# Mutating a nanobody against a LysM domain-containing protein

Target, a LysM domain-containing protein from Selenomonadaceae: MVGIAAISIGLTSRPAADTHLVEITYTVQPGDTWWSIVEHFRDMDADDRYIFDYKHEMEQLNGGIDTGNLTPGQTLRIQYRAKN

Starting nanobody, numbered sequentially along the chain: EVQLVESGGGLVEAGGSLRLSCVASGLTFSDYFLAWFRQVPGQEREFVSHISPSGRHTYYADSVKGRFTISRDNAKNAMYLQMNELKPDDTAVYYCAAGDPDLDSSRPAEGYDFWGQGTQVTVSS

Structure prediction before any mutation:
């Protein structure tokens, strides 16, 4: 039995409702900025996180990324919580 | 040169309303977070509200939530603050700011690199 709850406790233990974590690999498109990507996926996030908290989490997920110099075709790891 | 110019301040009785505007030149607002701050002489600048580059994410200080509404019009390179139910405690110089903050909630002005000269709002009882 995998104790998924133990991992989420270390990060956040407020999973409230029926949600699940989604992770995708996003390919940067022409015209994207870091903020346009962050705002787009924050809009999908069921946890309704403050935009800067969400941004910080995505930056941690992509450690070492130069958010000011995104290149079309570059890949990013993106996570959000979706409703079941 | 970059200029942010606030307007719309003035004297108003408690319970009244004002609408502040900020128009930029030399800077394209759509690339930036925009914010309103306010300052009473002898005090630190206080965060009032900010709005994301798209305009879809707005945030307010608890002291103004429900009374103030921030908005932006990227096509006009402008930002607005609708202030309703004004109180004497809202008296301050209001500043328009633009930047790319990496918000630490203890230092909300950090990351805002462009500032206007301010517009005075005075609320009488």
């Amino acid at each position: 039995m995998v104790g998924i709850a133990a991992i989420s406790i270390g990060l956040t233990s407020r999973p409230a409702a029926d949600t699940h974590l989604v992770e995708i690999t996003y390919t940067v498109q022409p015209g994207d900025t870091w903020w346009s990507i962050v705002e787009h996926f924050r809009d999908m996030d069921a946890d309704d996180r403050y935009i800067f908290d969400y941004k910080h989490e995505m930056e941690q997920l992509n450690g070492g990324i130069d958010t000011g110099n995104l290149t079309p075709g570059q890949t990013l790891r993106i996570q959000y919580r979706a409703k079941n | 040169e970059v200029q942010l110019v606030e307007s719309g301040g003035g004297l108003v009785e408690a319970g009244g309303s004002l609408r502040l505007s900020c128009v930029a030149s030399g800077l394209t607002f759509s690339d930036y977070f925009l914010a309103w701050f306010r300052q009473v002489p002898g005090q630190e600048r206080e965060f009032v509200s900010h709005i994301s580059p798209s305009g879809r994410h707005t945030y307010y200080a608890d002291s103004v939530k429900g009374r103030f509404t921030i908005s932006r019009d990227n096509a006009k390179n402008a930002m607005y603050l609708q202030m309703n139910e004004l109180k004497p405690d809202d008296t301050a110089v209001y500043y328009c700011a633009a930047g790319d903050p990496d918000l630490d909630s203890s230092r909300p002005a950090e990351g805002y690199d462009f500032w206007g000269q301010g517009t005075q709002v005075t609320v009488s009882s």

All structures and outcomes here are computed rather than measured, and real binding may differ.

## Trial 1: Y59I

The predicted verdict on the Y59I variant is impaired binding. In the starting design, Y59 of the binder's CDR2 rests against target Y50 and I51 and hydrogen-bonds to the I51 backbone. Isoleucine has neither the ring nor the hydroxyl, but the mutant cannot be placed reliably on the target, so the cause is uncertain. The starting design remains the running best.

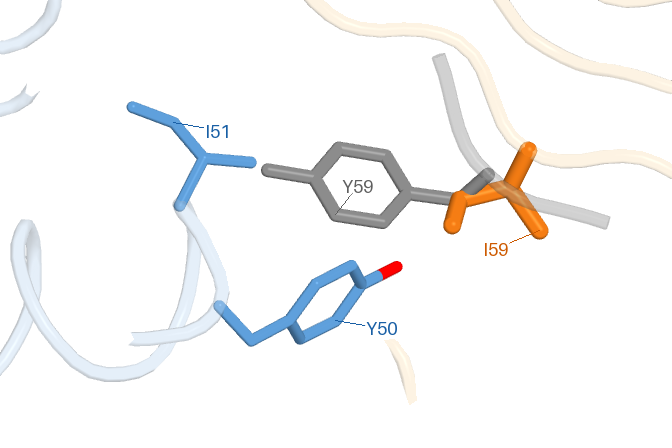
Y59I beside target Y50 and I51, with the old side chain gray, the new one orange and target residues blue. Each close-up shows one of several predicted models, with close polar atoms joined by dashes; the discussion ignores those that don't recur across predictions.

## Trial 2: P53G/H57R

If the binder carries P53G/H57R, it is expected to bind far less strongly. In CDR2, P53 lies against target W35, while H57 hydrogen-bonds to target E39 and D43 and touches R42 and I51. No reliable complex emerges. Glycine may loosen the loop, and arginine may be too long despite the acidic partners, but the effects cannot be separated. Neither is kept.

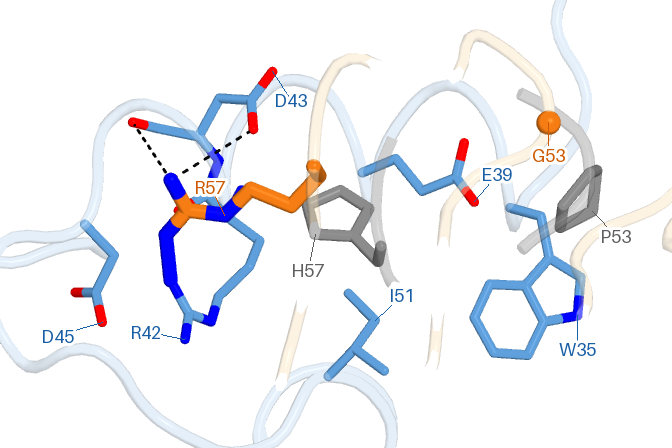
H57R and P53G with target W35, E39, R42, D43, D45 and I51.

## Trial 3: H50L/L103I

With H50L/L103I in place, predicted binding is about the same as for the running best. Binder position 50 loses its hydrogen bond to target Y50, and CDR3 position 103 loses contact with that tyrosine. Both new side chains still meet target F52, so nonpolar cover of this ring may be enough here. The pair is not carried forward.

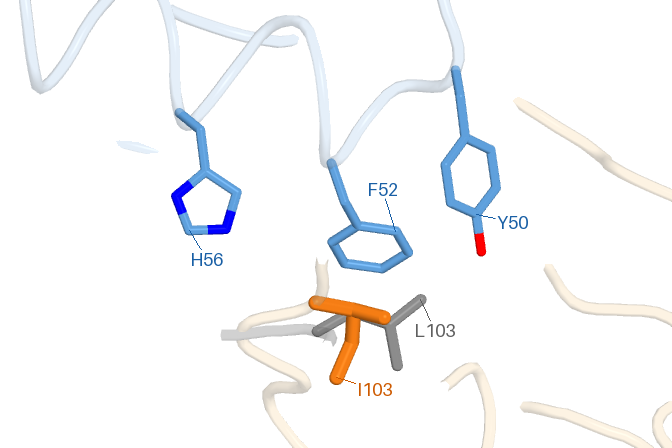
L103I near target Y50, F52 and H56.

## Trial 4: P101K

In this binder, P101K does not appreciably alter modelled binding. The CDR3 proline sits against target F52, whereas lysine only grazes F52 and K55. Binder D100 also loses its hydrogen bond to target W35, and binder L103 leaves target Y50. These contacts appear dispensable, and the running best is unchanged.

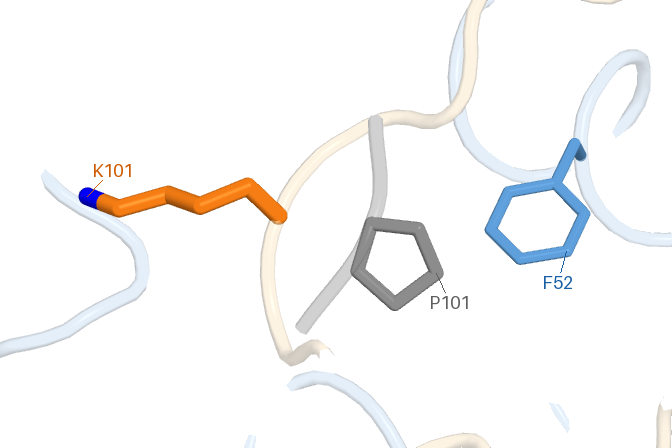
P101K beside target F52.

## Trial 5: R56N/Y59W/P101Y

In terms of predicted binding, R56N/Y59W/P101Y is a large step backward. Neutral asparagine cannot reproduce the salt bridge from binder R56 to target D43. The other mutations put larger rings where the binder meets target Y50, I51 and F52. Lost charge pairing or crowding could be responsible, but there is no dependable structure to tell. The set is discarded.

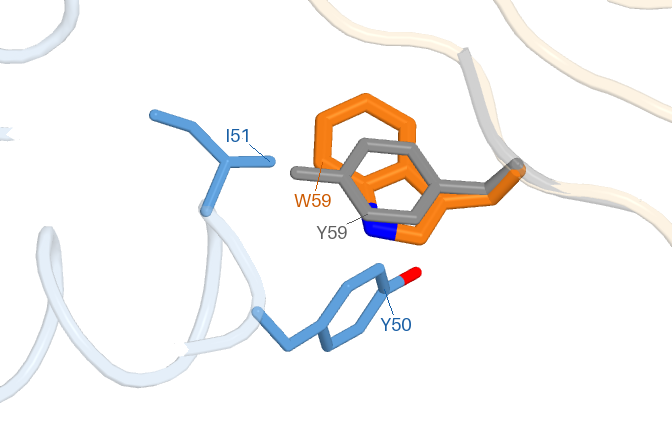
Y59W laid onto the earlier design's pose, with target Y50 and I51.

## Trial 6: P101K/S106G

For the P101K/S106G variant, the computed verdict is improved binding. Binder position 101 trades target F52 for G68. Binder S106 had no steady contact, while glycine brushes target Y50 and F52, and binder H50 now leans on target Y50. The D100 and L103 contacts lost in trial 4 are lost again.

Since P101K alone was neutral, the gain points to S106G, alone or together with the lysine. Glycine may let CDR3 settle closer to the two rings. This variant becomes the running best.

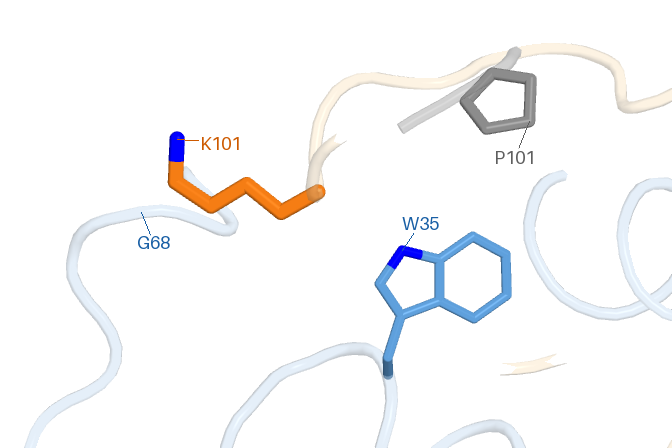
P101K with target W35 and G68, the old binder laid onto the new pose.

## Trial 7: G106A

With G106A, the binder is expected to hold the target less strongly. Alanine makes firmer contact with target F52 than glycine did, but binder Y59 loses its hydrogen bond and packing with target I51, and binder D104 approaches the like-charged target E59. Even a methyl group seems to disturb how the loop sits. G106 stays.

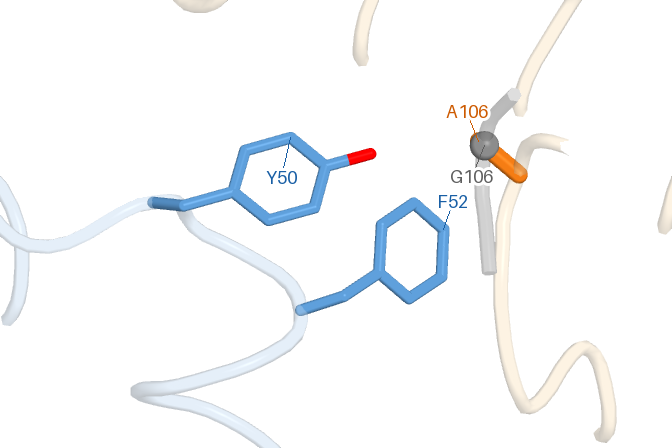
G106A beside target Y50 and F52.

## Trial 8: Y59S

With Y59S in place, modelled binding roughly matches the running best. Serine gives up target I51 and only skims target Y50, and binder H50 loses its hydrogen bond to that tyrosine. New backbone hydrogen bonds, linking binder K101 to target K55 and binder S105 to target Y50, may compensate. The ring at binder position 59 is therefore not essential in this background, although isoleucine fared worse in the starting design. Y59 is retained.

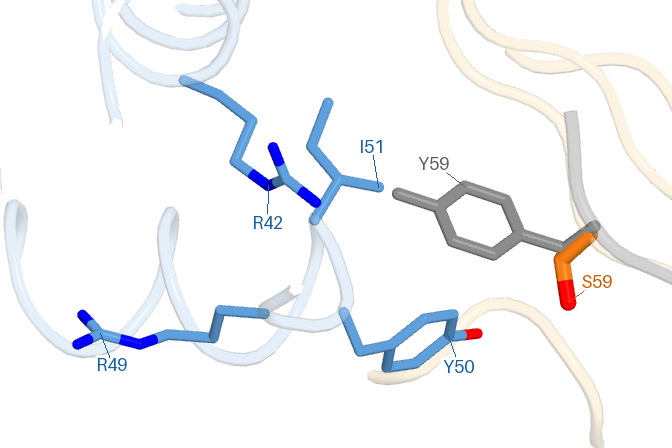
Y59S with target R42, R49, Y50 and I51.

## Trial 9: S54Y/L103F/R107I

In this binder, S54Y/L103F/R107I reduces predicted binding. Tyrosine at CDR2 position 54 loses serine's side-chain hydrogen bond to target E39 but keeps the backbone one, bonds to target T33 and lies along W35, S36 and E39. The CDR3 mutations leave their contacts with target F52 and Y50 much as before.

Binder G55 and R56 gain backbone bonds to target E39, yet binder H57 loses its bonds to target E39 and D43, and binder H50 its bond to target Y50. The new contacts apparently do not repay these losses, though no single mutation can be blamed. None is kept.

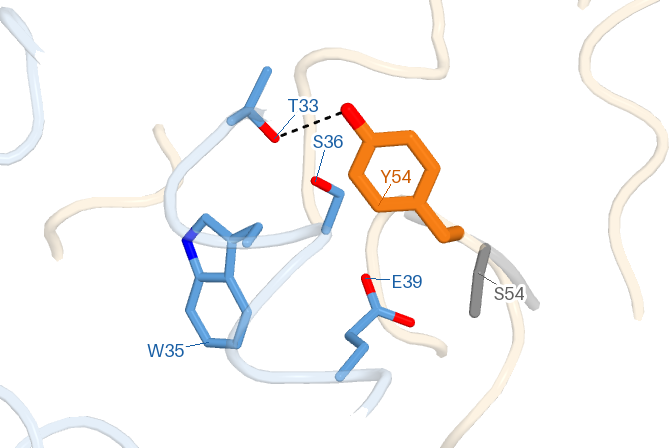
S54Y with target T33, W35, S36 and E39.

## Trial 10: S52L/R56K/Y59K

For modelled binding, S52L/R56K/Y59K is a major setback, and no trustworthy pose is found. Leucine cannot make the hydrogen bond from binder S52 to target E39. Lysine at 56 keeps the charge facing target D43 but has a shorter reach, while lysine at 59 replaces the ring beside target Y50 and I51. Any of these could contribute, and all are dropped.

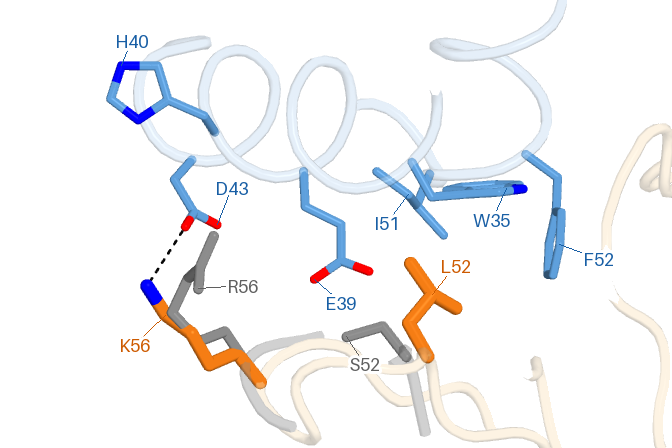
S52L and R56K with target W35, E39, H40, D43, I51 and F52.

## Trial 11: S54R

The S54R variant is predicted to be a poorer binder. Arginine keeps the backbone bond to target E39, replaces serine's side-chain hydrogen bond with a salt bridge and reaches target H40. However, binder H57 loses its bond to E39, as in trial 9, and binder D104 nears target E59. A small serine probably lets several CDR2 residues share the glutamate, which seems worth more than the salt bridge. S54 stays.

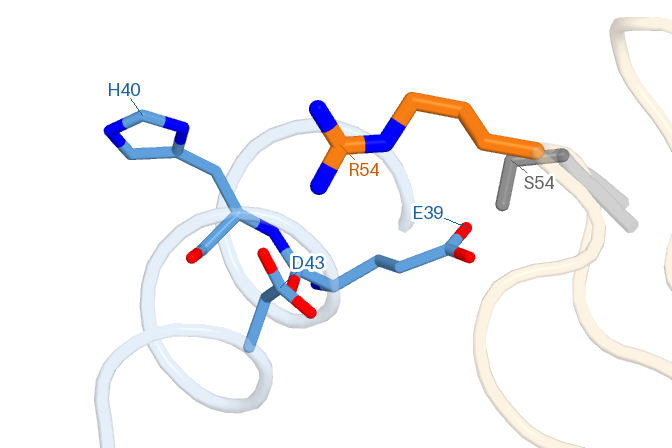
S54R with target E39, H40 and D43.

## Trial 12: S52Y

If S52Y is introduced, the binder is expected to bind much more weakly. Binder S52 sits against target E39 and hydrogen-bonds to it, and the tyrosine variant has no reliable placement. Tyrosine also has a hydroxyl, but at the end of a large ring, which suggests that size is the problem. S52 stays.

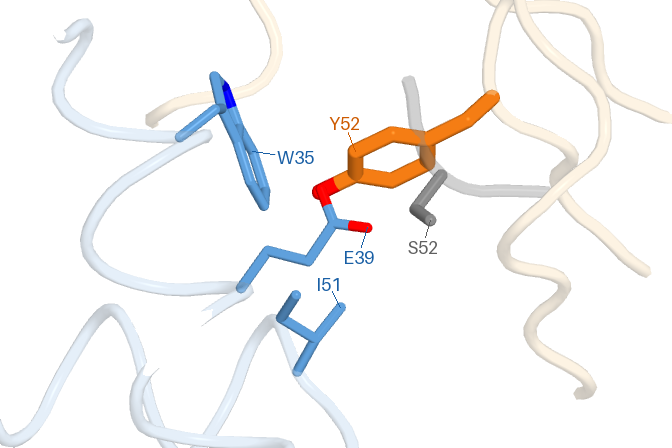
S52Y with target W35, E39 and I51.

## Trial 13: P53A/S54E/D102T

With P53A/S54E/D102T in place, computed binding is far weaker than for the running best, and the pose is uncertain. Alanine removes the proline ring from target W35, and glutamate puts a negative charge where serine bonded to target E39. Binder D102 had only a faint contact with target T67. Repulsion and a looser CDR2 are plausible causes, but neither is isolated. The set is discarded.

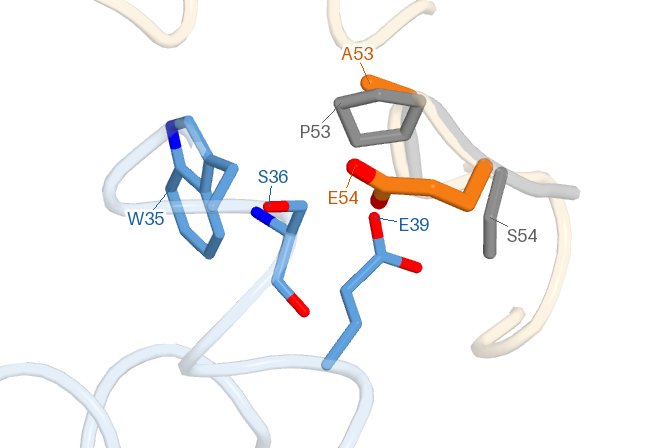
P53A and S54E laid onto the earlier design's pose, with target W35, S36 and E39.

## Trial 14: F33P/G106D

In this binder, F33P/G106D lowers predicted binding. Proline at CDR1 position 33 still meets target W35 and F52 but not I51, and aspartate at 106 loses glycine's light contact with target Y50 and F52. The pose shifts: binder H50 trades its bond to target Y50 for contact with I51, and binder Y59 leaves I51. Binder D100 regains its bond to target W35, while binder D102 nears the acidic target E59. The result fits a preference for glycine at 106, though the proline may contribute. Neither is kept.

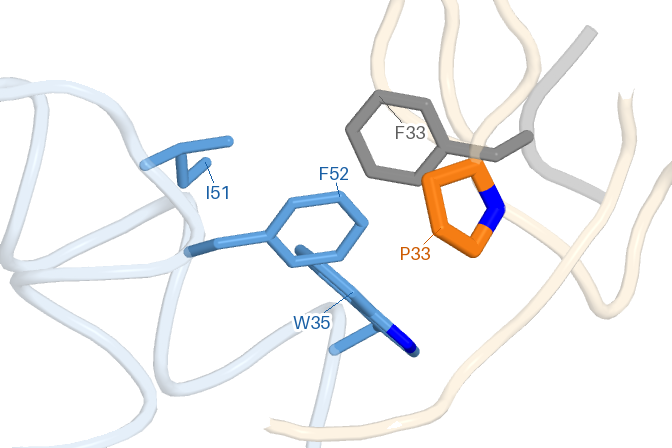
F33P with target W35, I51 and F52.

## Trial 15: F33N/S54N/D104S

In terms of expected binding, F33N/S54N/D104S falls far behind the running best, with no dependable complex. Asparagine at 33 sets a polar group against the hydrophobic target W35, I51 and F52, and at 54 it enlarges the side chain facing target E39. Binder D104 was linked to target H56 by a backbone hydrogen bond. Either asparagine could be a poor fit, but individual effects are unknown. All are dropped.

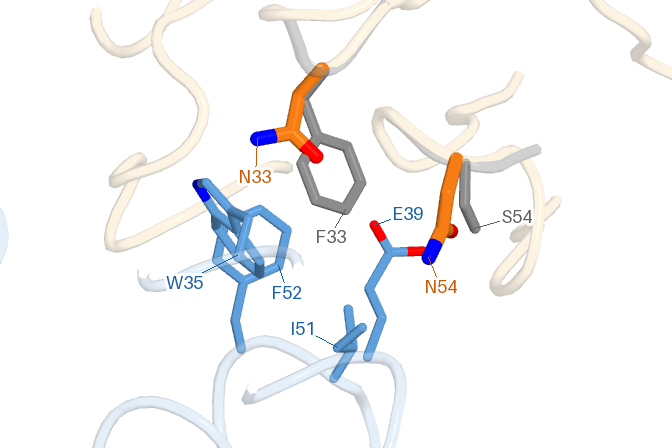
F33N and S54N laid onto the earlier design's pose, with target W35, E39, I51 and F52.

## Trial 16: S105D

The modelled verdict on the S105D variant is improved binding. The CDR3 serine only grazed target F52, whereas aspartate lies against target Y50 and hydrogen-bonds to it. A carboxylate is a good acceptor for a tyrosine hydroxyl. Binder G106 adds a backbone bond to the same tyrosine, and binder R107 settles against it. Together these appear to outweigh the loss of binder Y59's contacts with target I51. This variant becomes the running best.

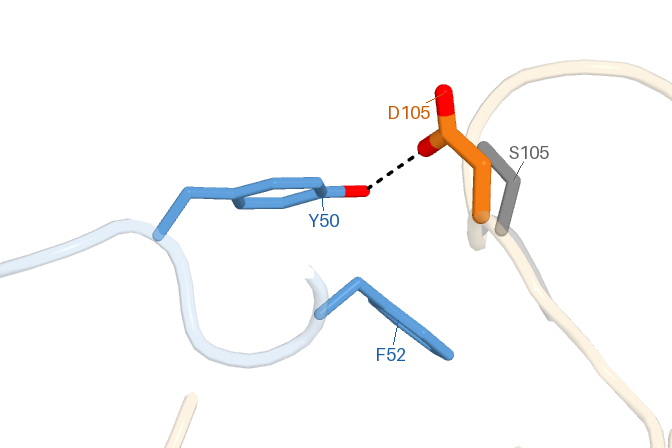
S105D beside target Y50 and F52.

## Trial 17: S52F

If the binder is given S52F, it is predicted to bind far less strongly. The new ring touches target W35, E39, I51 and F52 but cannot hydrogen-bond to E39 as serine did. Binder P53 leaves target W35, and binder S54 loses its backbone bond to E39. Binder K101 swaps target G68 for a backbone bond to W35. The ring likely pries CDR2 away, consistent with the leucine and tyrosine variants at this position. S52 stays.

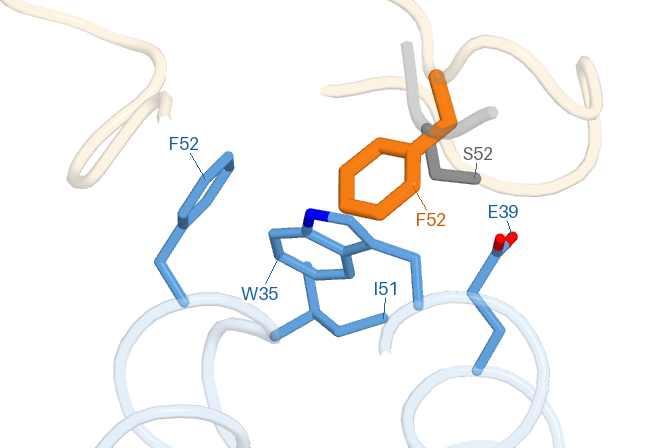
S52F with target W35, E39, I51 and F52.

## Trial 18: F33V/L34M/G99A

With F33V/L34M/G99A in place, predicted binding is stronger than for the running best. Valine keeps the hydrophobic contact with target W35 and F52 but gives up I51, and binder K101 leaves target G68. Binder positions 34 and 99 have no steady target contact before or after. The contacts do not explain the gain; better support of the loops is possible, but no mutation can be credited alone. All three are carried forward.

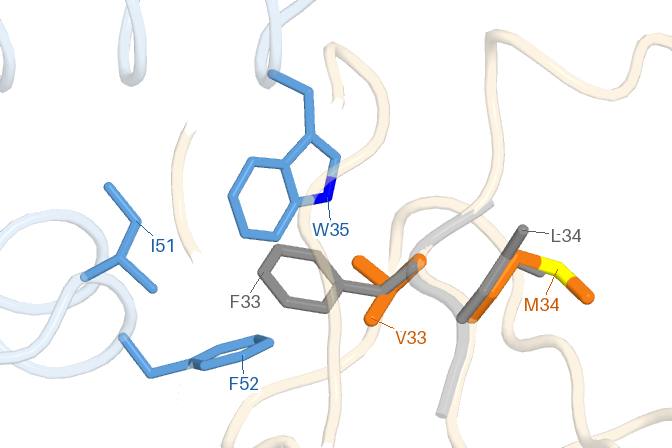
F33V and L34M with target W35, I51 and F52.

## The final design

The overall best carries F33V/L34M/G99A/P101K/S105D/S106G. It has a confidently modelled interface and is predicted to bind far better than the starting design.

Final sequence: EVQLVESGGGLVEAGGSLRLSCVASGLTFSDYVMAWFRQVPGQEREFVSHISPSGRHTYYADSVKGRFTISRDNAKNAMYLQMNELKPDDTAVYYCAAADKDLDDGRPAEGYDFWGQGTQVTVSS

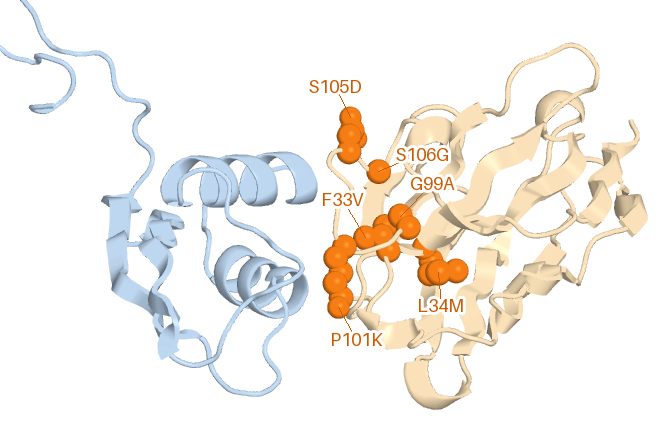
The final complex, with the target pale blue, the binder pale orange and side chains that differ from the start as orange spheres.

## What this target wants from a binder

At the target's helical acids E39 and D43, the predictions favor a compact, polar CDR2. Binder S52 and S54 hydrogen-bond to E39, H57 bonds to both acids, and R56 pairs with D43. Serine is preferred at 52 and 54: every variant with something larger there fared worse, even when it added contacts.

Target W35 and F52 favor nonpolar cover, supplied by binder V33 and P53 on the tryptophan and by V33, H50 and L103 on the phenylalanine. A large aromatic at binder position 33 is unnecessary in the final design.

Target Y50, in a loop, favors hydrogen-bonding partners gathered around its ring. Binder D105, G106, R107 and H50 provide them, with Y59 alongside. Aspartate at 105 and glycine at 106 have the clearest support, while positions 50, 59, 101 and 103 tolerate some substitutions.

The predictions argue against bulk at binder positions 52 and 54, a side chain at 106, and new contacts that cost H57 its hydrogen bonds. Acidic CDR3 residues near target E59 recur in weaker variants, but the final design has D104 there too, so this is only a possible liability.